Designing a minibinder for a CYTH domain-containing protein

The target is a CYTH domain-containing protein from Bacteria candidate phyla, and the sequence here may be one domain of it. Its site spans strands, glycine-rich and acidic loops, and part of a helix.

Target sequence: MKFDQKIEKKSSEDNKVEEILKTLSVEGKDVNFDLEGKKYSFKYEYADTGEPGGGVDIYELLINKESVNESDERFIEVKKLFEKVYYIRARFEAP

Starting minibinder, 82 residues: SLNSISDKEYQKALDAVDKIADSLGVSDKDRKLIHKGLLKLKNTMPPEYFRKLAAFIKYYAKGGSPEFQQRHLSRLKKAAEQ

This is the structural model for those sequences.
């Protein structure tokens, strides 16, 4: 196993992704996790759309059971974080 | 520019929306709301996220499942109502 040596830059996003992975639950299309003391719930969708960064989308986002509009900065942030989480899970879920 | 959505890009997304709407038999009333929703998201989302949304819509316009097609039209209608 090659030690990847370098201290990788740990962004605020990377710390959040690590926290998300601790409580992540995915059943069918339903995603749930805790982040910074709040409960997140949404559905996700994957399609091979051809876009860089993959074809992962989320919808019906609730934060502490409160609906969040798609134009809200929080929605956009959760979408970005989950894209990273989804990519990590795909790498680790080889059959 | 990648900092904005061109008229041509927007028209392609709109054409895909209409193809789905035709396939699902969407009423004229709902189609107007769906168009309003697409425009609202174009104007309120960062361009890179709008392009990702449009890519999903274009993907399903090619013959995707009616369930997913309906979900994407419903999200646009909901955006128009907000």
């Amino acid at each position: 196993m090659k030690f990847d040596q370098k201290i990788e830059k740990k962004s605020s996003e990377d710390n959040k992704v690590e926290e998300i992975l601790k409580t992540l639950s995915v059943e069918g299309k339903d995603v749930n996790f805790d982040l910074e003391g709040k409960k997140y719930s949404f559905k996700y969708e994957y399609a091979d759309t051809g876009e860089p960064g993959g074809g992962v989308d989320i919808y019906e986002l609730l934060i502490n059971k409160e609906s969040v509009n798609e134009s809200d900065e929080r929605f956009i942030e959760v979408k970005k974080l989950f894209e990273k989480v989804y990519y990590i899970r795909a790498r680790f879920e080889a059959p | 520019s990648l900092n904005s959505i061109s008229d041509k890009e927007y028209q392609k997304a709109l054409d895909a929306v209409d193809k789905i709407a035709d396939s699902l038999g969407v009423s004229d009333k709902d189609r107007k709301l769906i168009h309003k929703g697409l425009l609202k998201l174009k104007n309120t989302m960062p361009p890179e996220y709008f392009r990702k949304l449009a890519a999903f819509i274009k993907y399903y316009a090619k013959g995707g499942s009616p369930e997913f097609q309906q979900r994407h039209l419903s999200r646009l209608k909901k955006a128009a109502e907000q």

All structures and binding effects here come from computation, not measurement. Each mutant carries swaps in the binder and is compared with the current lead, initially the starting design.

1. Problem: For binding to the target, is P46I+A55L an upgrade or a downgrade? Solution: A large predicted downgrade. Binder P46, in a loop, rests on target I76, while A55 in helix 3 sits against target T49 and E51. The mutant cannot be placed reliably. Leucine may crowd a spot that suits alanine, or losing proline may loosen the loop.

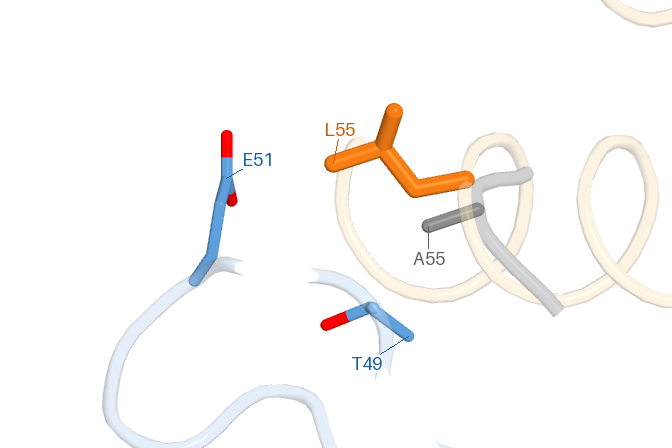
A55L beside target T49 and E51, with the old side chain gray, the new one orange and target residues blue. Throughout, dashed lines are the polar contacts of just the one model drawn; the text counts only contacts that most of the models share.

2. Problem: Would V26I+Y49E+F56R+R75K make the binder better? Solution: Probably not; it looks far worse, with no dependable binding mode. In the current lead, Y49 lies against target I76 and K79, F56 covers a patch including target A47, V56 and D57, and R75 in helix 4 forms salt bridges with target D57 and E70. Binder V26 has no stable contact. Three interface positions change together, so none can take the blame alone.

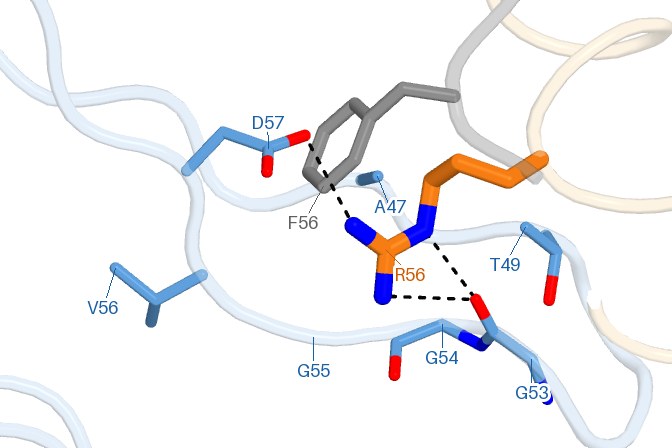
F56R with target A47, T49 and G53 through D57.

3. Problem: Does M45S+Y49Q+F56M+R75Y enhance binding to the target? Solution: No, it sharply reduces predicted binding and leaves the binder's placement uncertain. Binder loop residue M45 only grazes target E70. Likelier causes are the loss of the binder's aromatic rings at 49 and 56, or of the positive charge at 75 facing target D57 and E70.

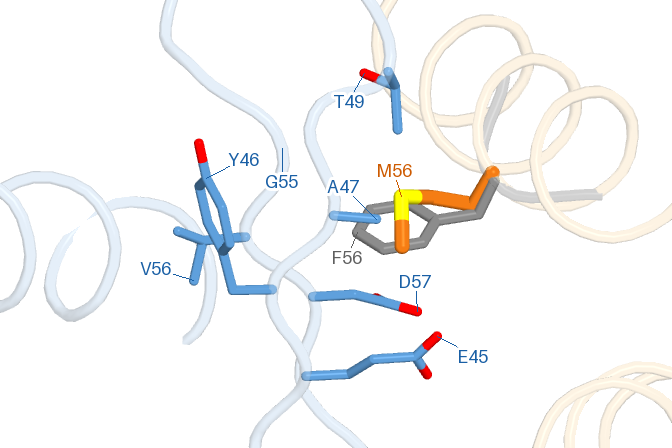
F56M overlaid on the earlier pose, near target E45, A47, T49 and D57.

4. Problem: Is F56A+F68Y an upgrade or a downgrade? Solution: A steep downgrade in the prediction, which finds no convincing complex. Binder F68 in helix 4 merely brushes target K29 and E45, whereas F56 spreads across target E45, A47, T49 and G55 through D57. Alanine plausibly leaves that surface uncovered, though the tyrosine may also contribute.

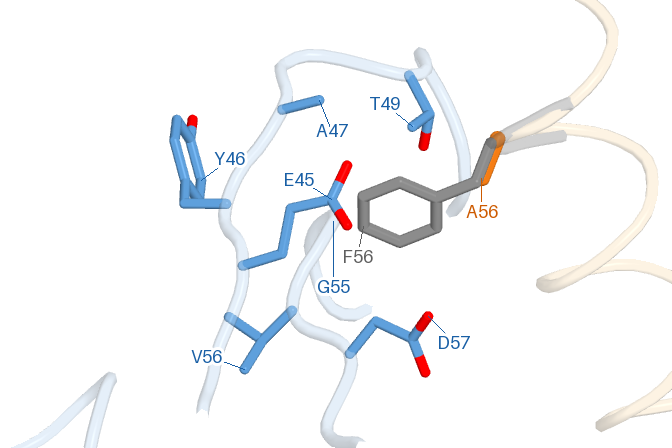
F56A overlaid on the earlier pose, near target A47, T49, V56 and D57.

5. Problem: Would R71K+K78N make the binder better? Solution: Probably not; it looks worse. Binder R71 in helix 4 pairs with target E45 and leans on target Y59. Lysine keeps both contacts and adds a salt bridge to target D57, while binder position 78 loses only a faint touch on target S67. These contacts do not explain the decline.

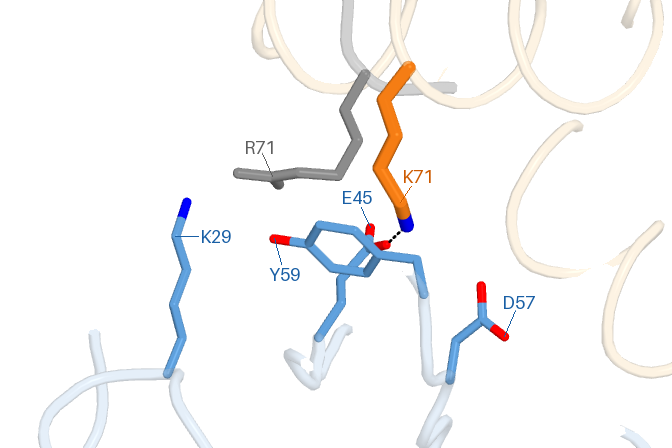
R71K with target K29, E45, D57 and Y59.

6. Problem: Does Y49K+Y60I+F68M+H72Q enhance binding? Solution: No, computed binding falls greatly, and no clear arrangement emerges. Binder Y60 and H72 both hydrogen-bond to target E45 in the current lead, with F68 marginally involved. Isoleucine cannot supply such a side-chain bond, and lysine at binder position 49 could be repelled by target K79. Neither explanation is tested separately.

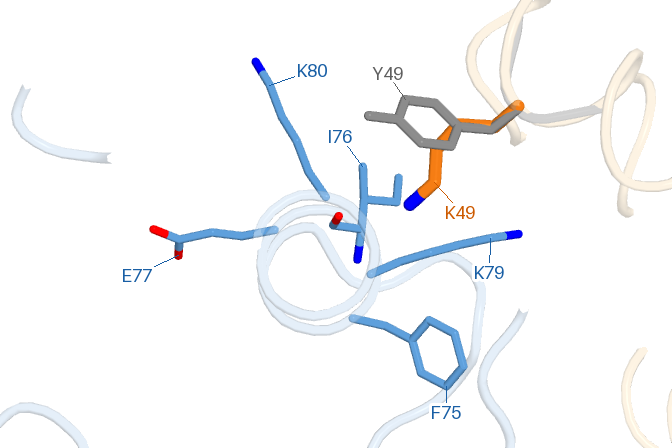
Y49K overlaid on the earlier pose, near target I76, K79 and K80.

7. Problem: For binding, is K52Q+F68R an upgrade or a downgrade? Solution: A predicted upgrade, and this mutant becomes the current lead. Binder position 52 in helix 3 trades a salt bridge with target E83 for a hydrogen bond to target K79. Where F68 hardly engages, R68 lies against target E45 and hydrogen-bonds to the backbone of target Y46. Arginine may suit that acidic strand, and neutral glutamine may sit more easily near a lysine; either could account for the gain.

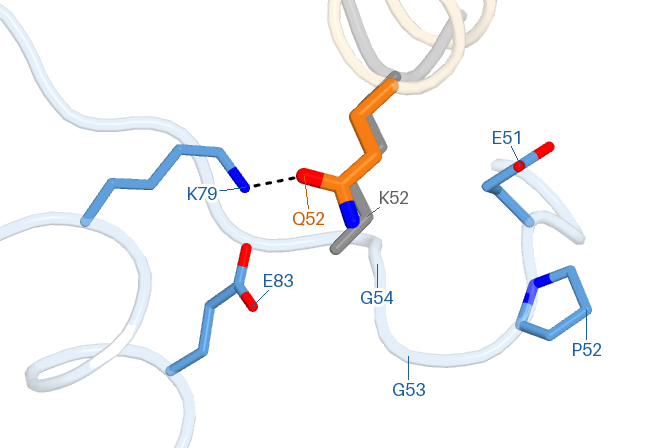
K52Q with target E51 through G54, K79 and E83.

8. Problem: Would R51L+R71H improve the binder? Solution: Probably not; it looks much worse. Binder H71 still touches target Y59 but lacks the salt bridges that R71 makes with target E45 and D57 in the current lead. Binder position 51 in helix 3 gives up only a glancing contact with target E51, so the shorter, mostly neutral histidine is the likelier cause.

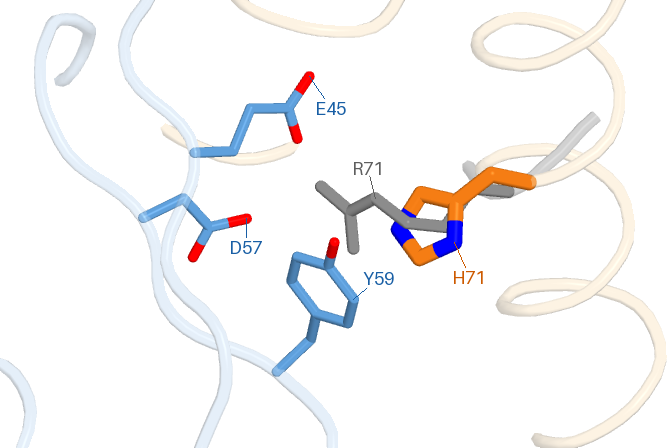
R71H with target E45, D57 and Y59.

9. Problem: Does L41V+Y59L+R68E+R75K enhance binding? Solution: No, modelled binding is far weaker, with no trustworthy placement. Binder Y59 in helix 3 lies along target A47, D48 and T49, which leucine may cover less well. R68E would put a negative charge beside target E45, and R75K shortens the side chain reaching target D57 and E70. Binder L41 only skims target E70. Several effects may add up.

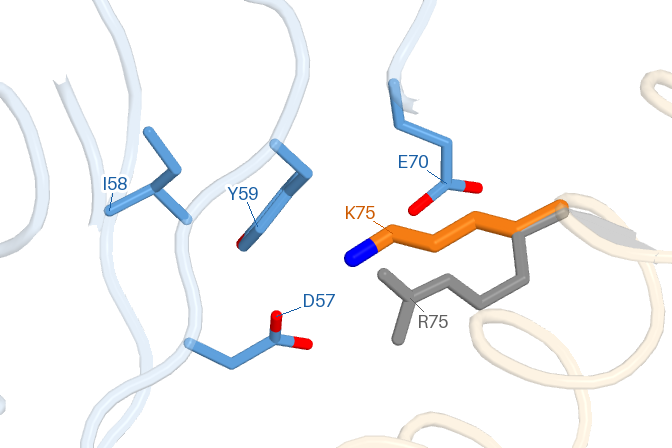
R75K overlaid on the earlier pose, near target D57, I58, Y59 and E70.

10. Problem: Is M45L+H72Q an upgrade or a downgrade? Solution: A computed upgrade, so both swaps join the current lead. Binder loop position 45 shifts from target E70 to S71, and binder Q52 gains a hydrogen bond to the backbone of target G53 and contact with G54. Binder Q72 lacks histidine's bond to target E45 and just grazes D57; binder F56 and Y60 also let go of E45. A better fit against the glycine-rich loop may offset these losses, but the contacts leave the cause unclear.

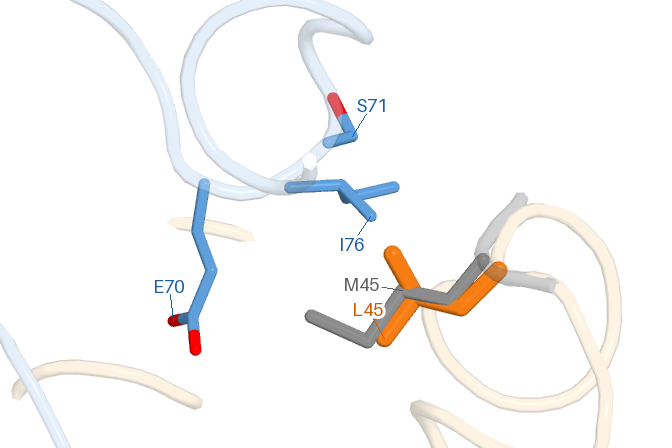
M45L with target E70, S71 and I76.

11. Problem: Would G25D+A55V+F56T+R75K make the binder better? Solution: Probably not; it looks far worse, and the complex is poorly defined. Binder G25 has no lasting target contact, but A55 and F56 meet the target around T49. Valine and threonine branch near the backbone and may unsettle helix 3, while threonine covers less surface than phenylalanine. R75K may also weaken the pairing with target D57 and E70.

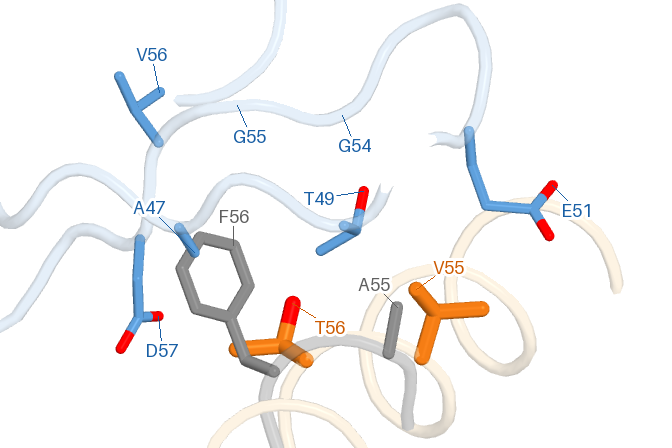
F56T and A55V with target A47, T49, E51 and G54 through D57.

12. Problem: Does K78Q+Q82M enhance binding? Solution: No, predicted binding is about unaltered, and the current lead stays. Binder position 78 has no steady partner either way. At the binder's tail, methionine keeps contact with target N69 without glutamine's hydrogen bond, and binder Q52 loses its hold on target G53 and G54. These interactions appear dispensable here.

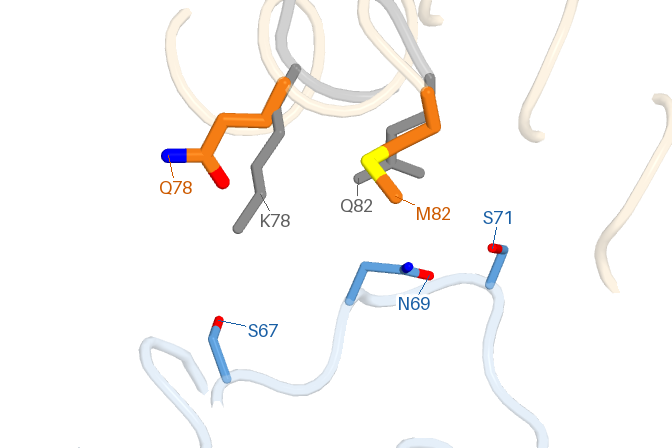
Q82M and K78Q with target S67, N69 and S71.

13. Problem: For binding, is R71Q+Q82E an upgrade or a downgrade? Solution: A predicted downgrade. Binder Q71 stays on target Y59 but cannot form a salt bridge with target E45, while binder E82 preserves the contacts with target N69. Elsewhere, binder R68 gains contact with target E45 and Q52 leaves target G53 and G54. The lost charge at 71 is a plausible cause, although adding glutamate near an acidic site may also hurt.

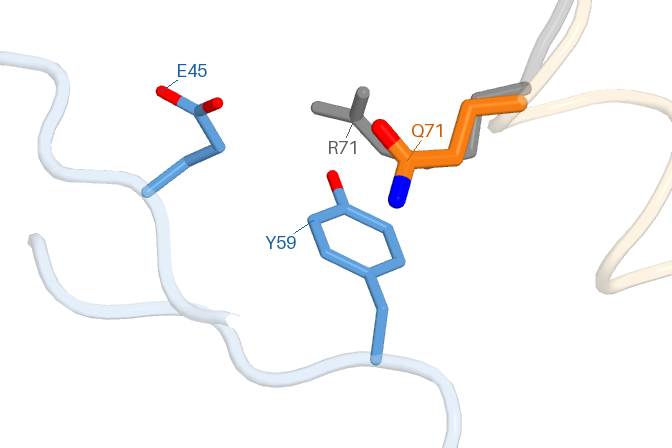
R71Q with target E45 and Y59.

14. Problem: Would K32E+Y49P+F56R+Q82L make the binder better? Solution: Probably, yes, and all four swaps enter the current lead. Binder R56 gives up phenylalanine's contact with target A47 and V56, but forms a salt bridge with D57 and hydrogen bonds to the backbone of G54 and G55. Binder P49 still meets target I76, L82 touches target N69 without a hydrogen bond, and position 32 in helix 2 remains unengaged. Binder L41 settles on target E70, Q52 bonds to the backbone of target P52, and Y60 regains its bond to target E45, while A55 leaves target T49. Arginine seems well matched to an acid flanked by exposed backbone, but its share is not isolated. F56R also appears in mutant 2, so its companions evidently matter.

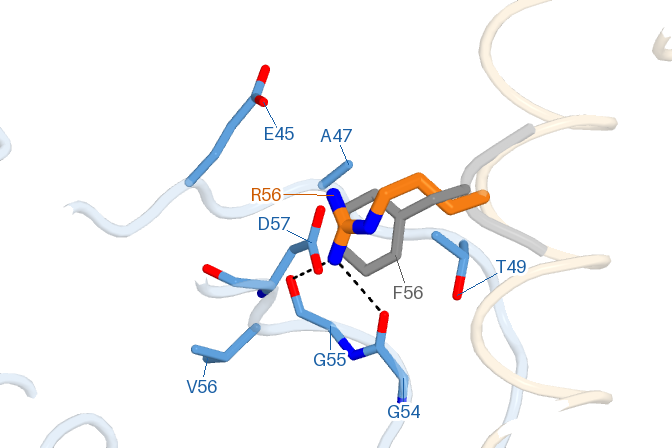
F56R with target E45, A47, T49 and G54 through D57.

15. Problem: Does E67Y+R75I enhance binding? Solution: No, it greatly reduces expected binding, and the binder finds no reliable seat. In helix 4, E67 is scarcely in contact with target K29, whereas R75 bridges target D57 and E70. Isoleucine offers those acids neither charge nor side-chain hydrogen bonds, making it the stronger suspect.

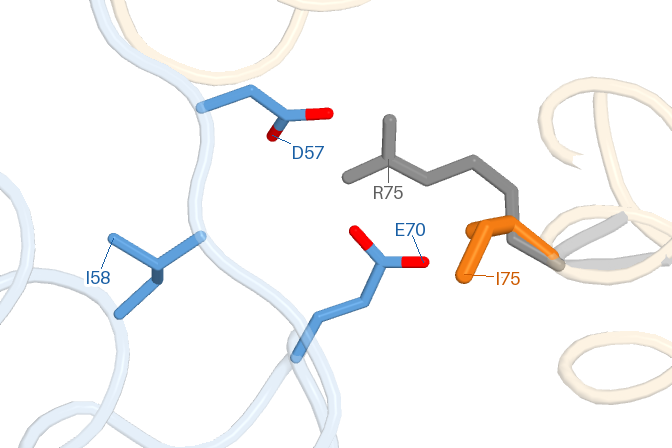
R75I overlaid on the earlier pose, near target D57, I58 and E70.

16. Problem: Is L41D+Y60G an upgrade or a downgrade? Solution: A severe predicted downgrade, with the binding mode unresolved. Binder L41 in helix 2 rests on target E70, which could repel aspartate. Binder Y60 bonds to target E45 and touches A47; glycine removes that side chain and may destabilize helix 3. Mutant 10 improves without that bond, so its loss alone is an unlikely explanation.

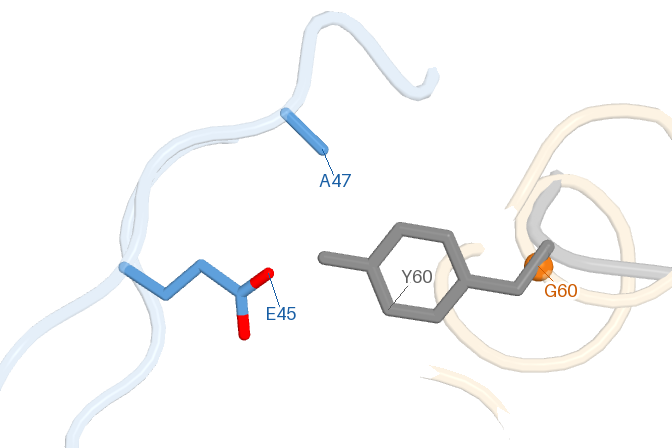
Y60G overlaid on the earlier pose, near target E45 and A47.

The best design overall is mutant 14, which carries K32E+M45L+Y49P+K52Q+F56R+F68R+H72Q+Q82L relative to the start. It is predicted to be far better than the starting design, with a confidently modelled interface.

Final sequence: SLNSISDKEYQKALDAVDKIADSLGVSDKDRELIHKGLLKLKNTLPPEPFRQLAARIKYYAKGGSPERQQRQLSRLKKAAEL

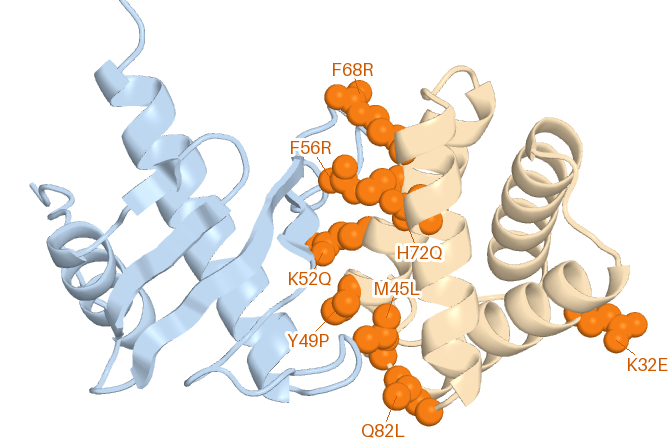
The whole final complex, with the target pale blue, the binder pale orange and side chains that differ from the start as orange spheres.

Against this target, the predictions favor long, positive side chains on binder helices 3 and 4: R56 for target D57 and the adjacent glycine backbone, R68 and R71 for target E45, and R75 for target D57 and E70. Every mutant replacing R71 or R75 fares worse, even with lysine, although other swaps always accompany the change.

Around these charges, the favored binder has a neutral hydrogen-bonding Q52 between the target's glycine-rich loop and K79, a small A55 against target E51, and tyrosines at 59 and 60 over the target stretch from E45 to T49. Nonpolar L45, P46 and P49 gather on target I76, and L41 rests on target E70. Binder positions 78 and 82 appear more tolerant. The predictions argue against acidic side chains facing target E45 or E70, shorter or uncharged replacements at binder 71 and 75, and small residues at binder 56 or 60.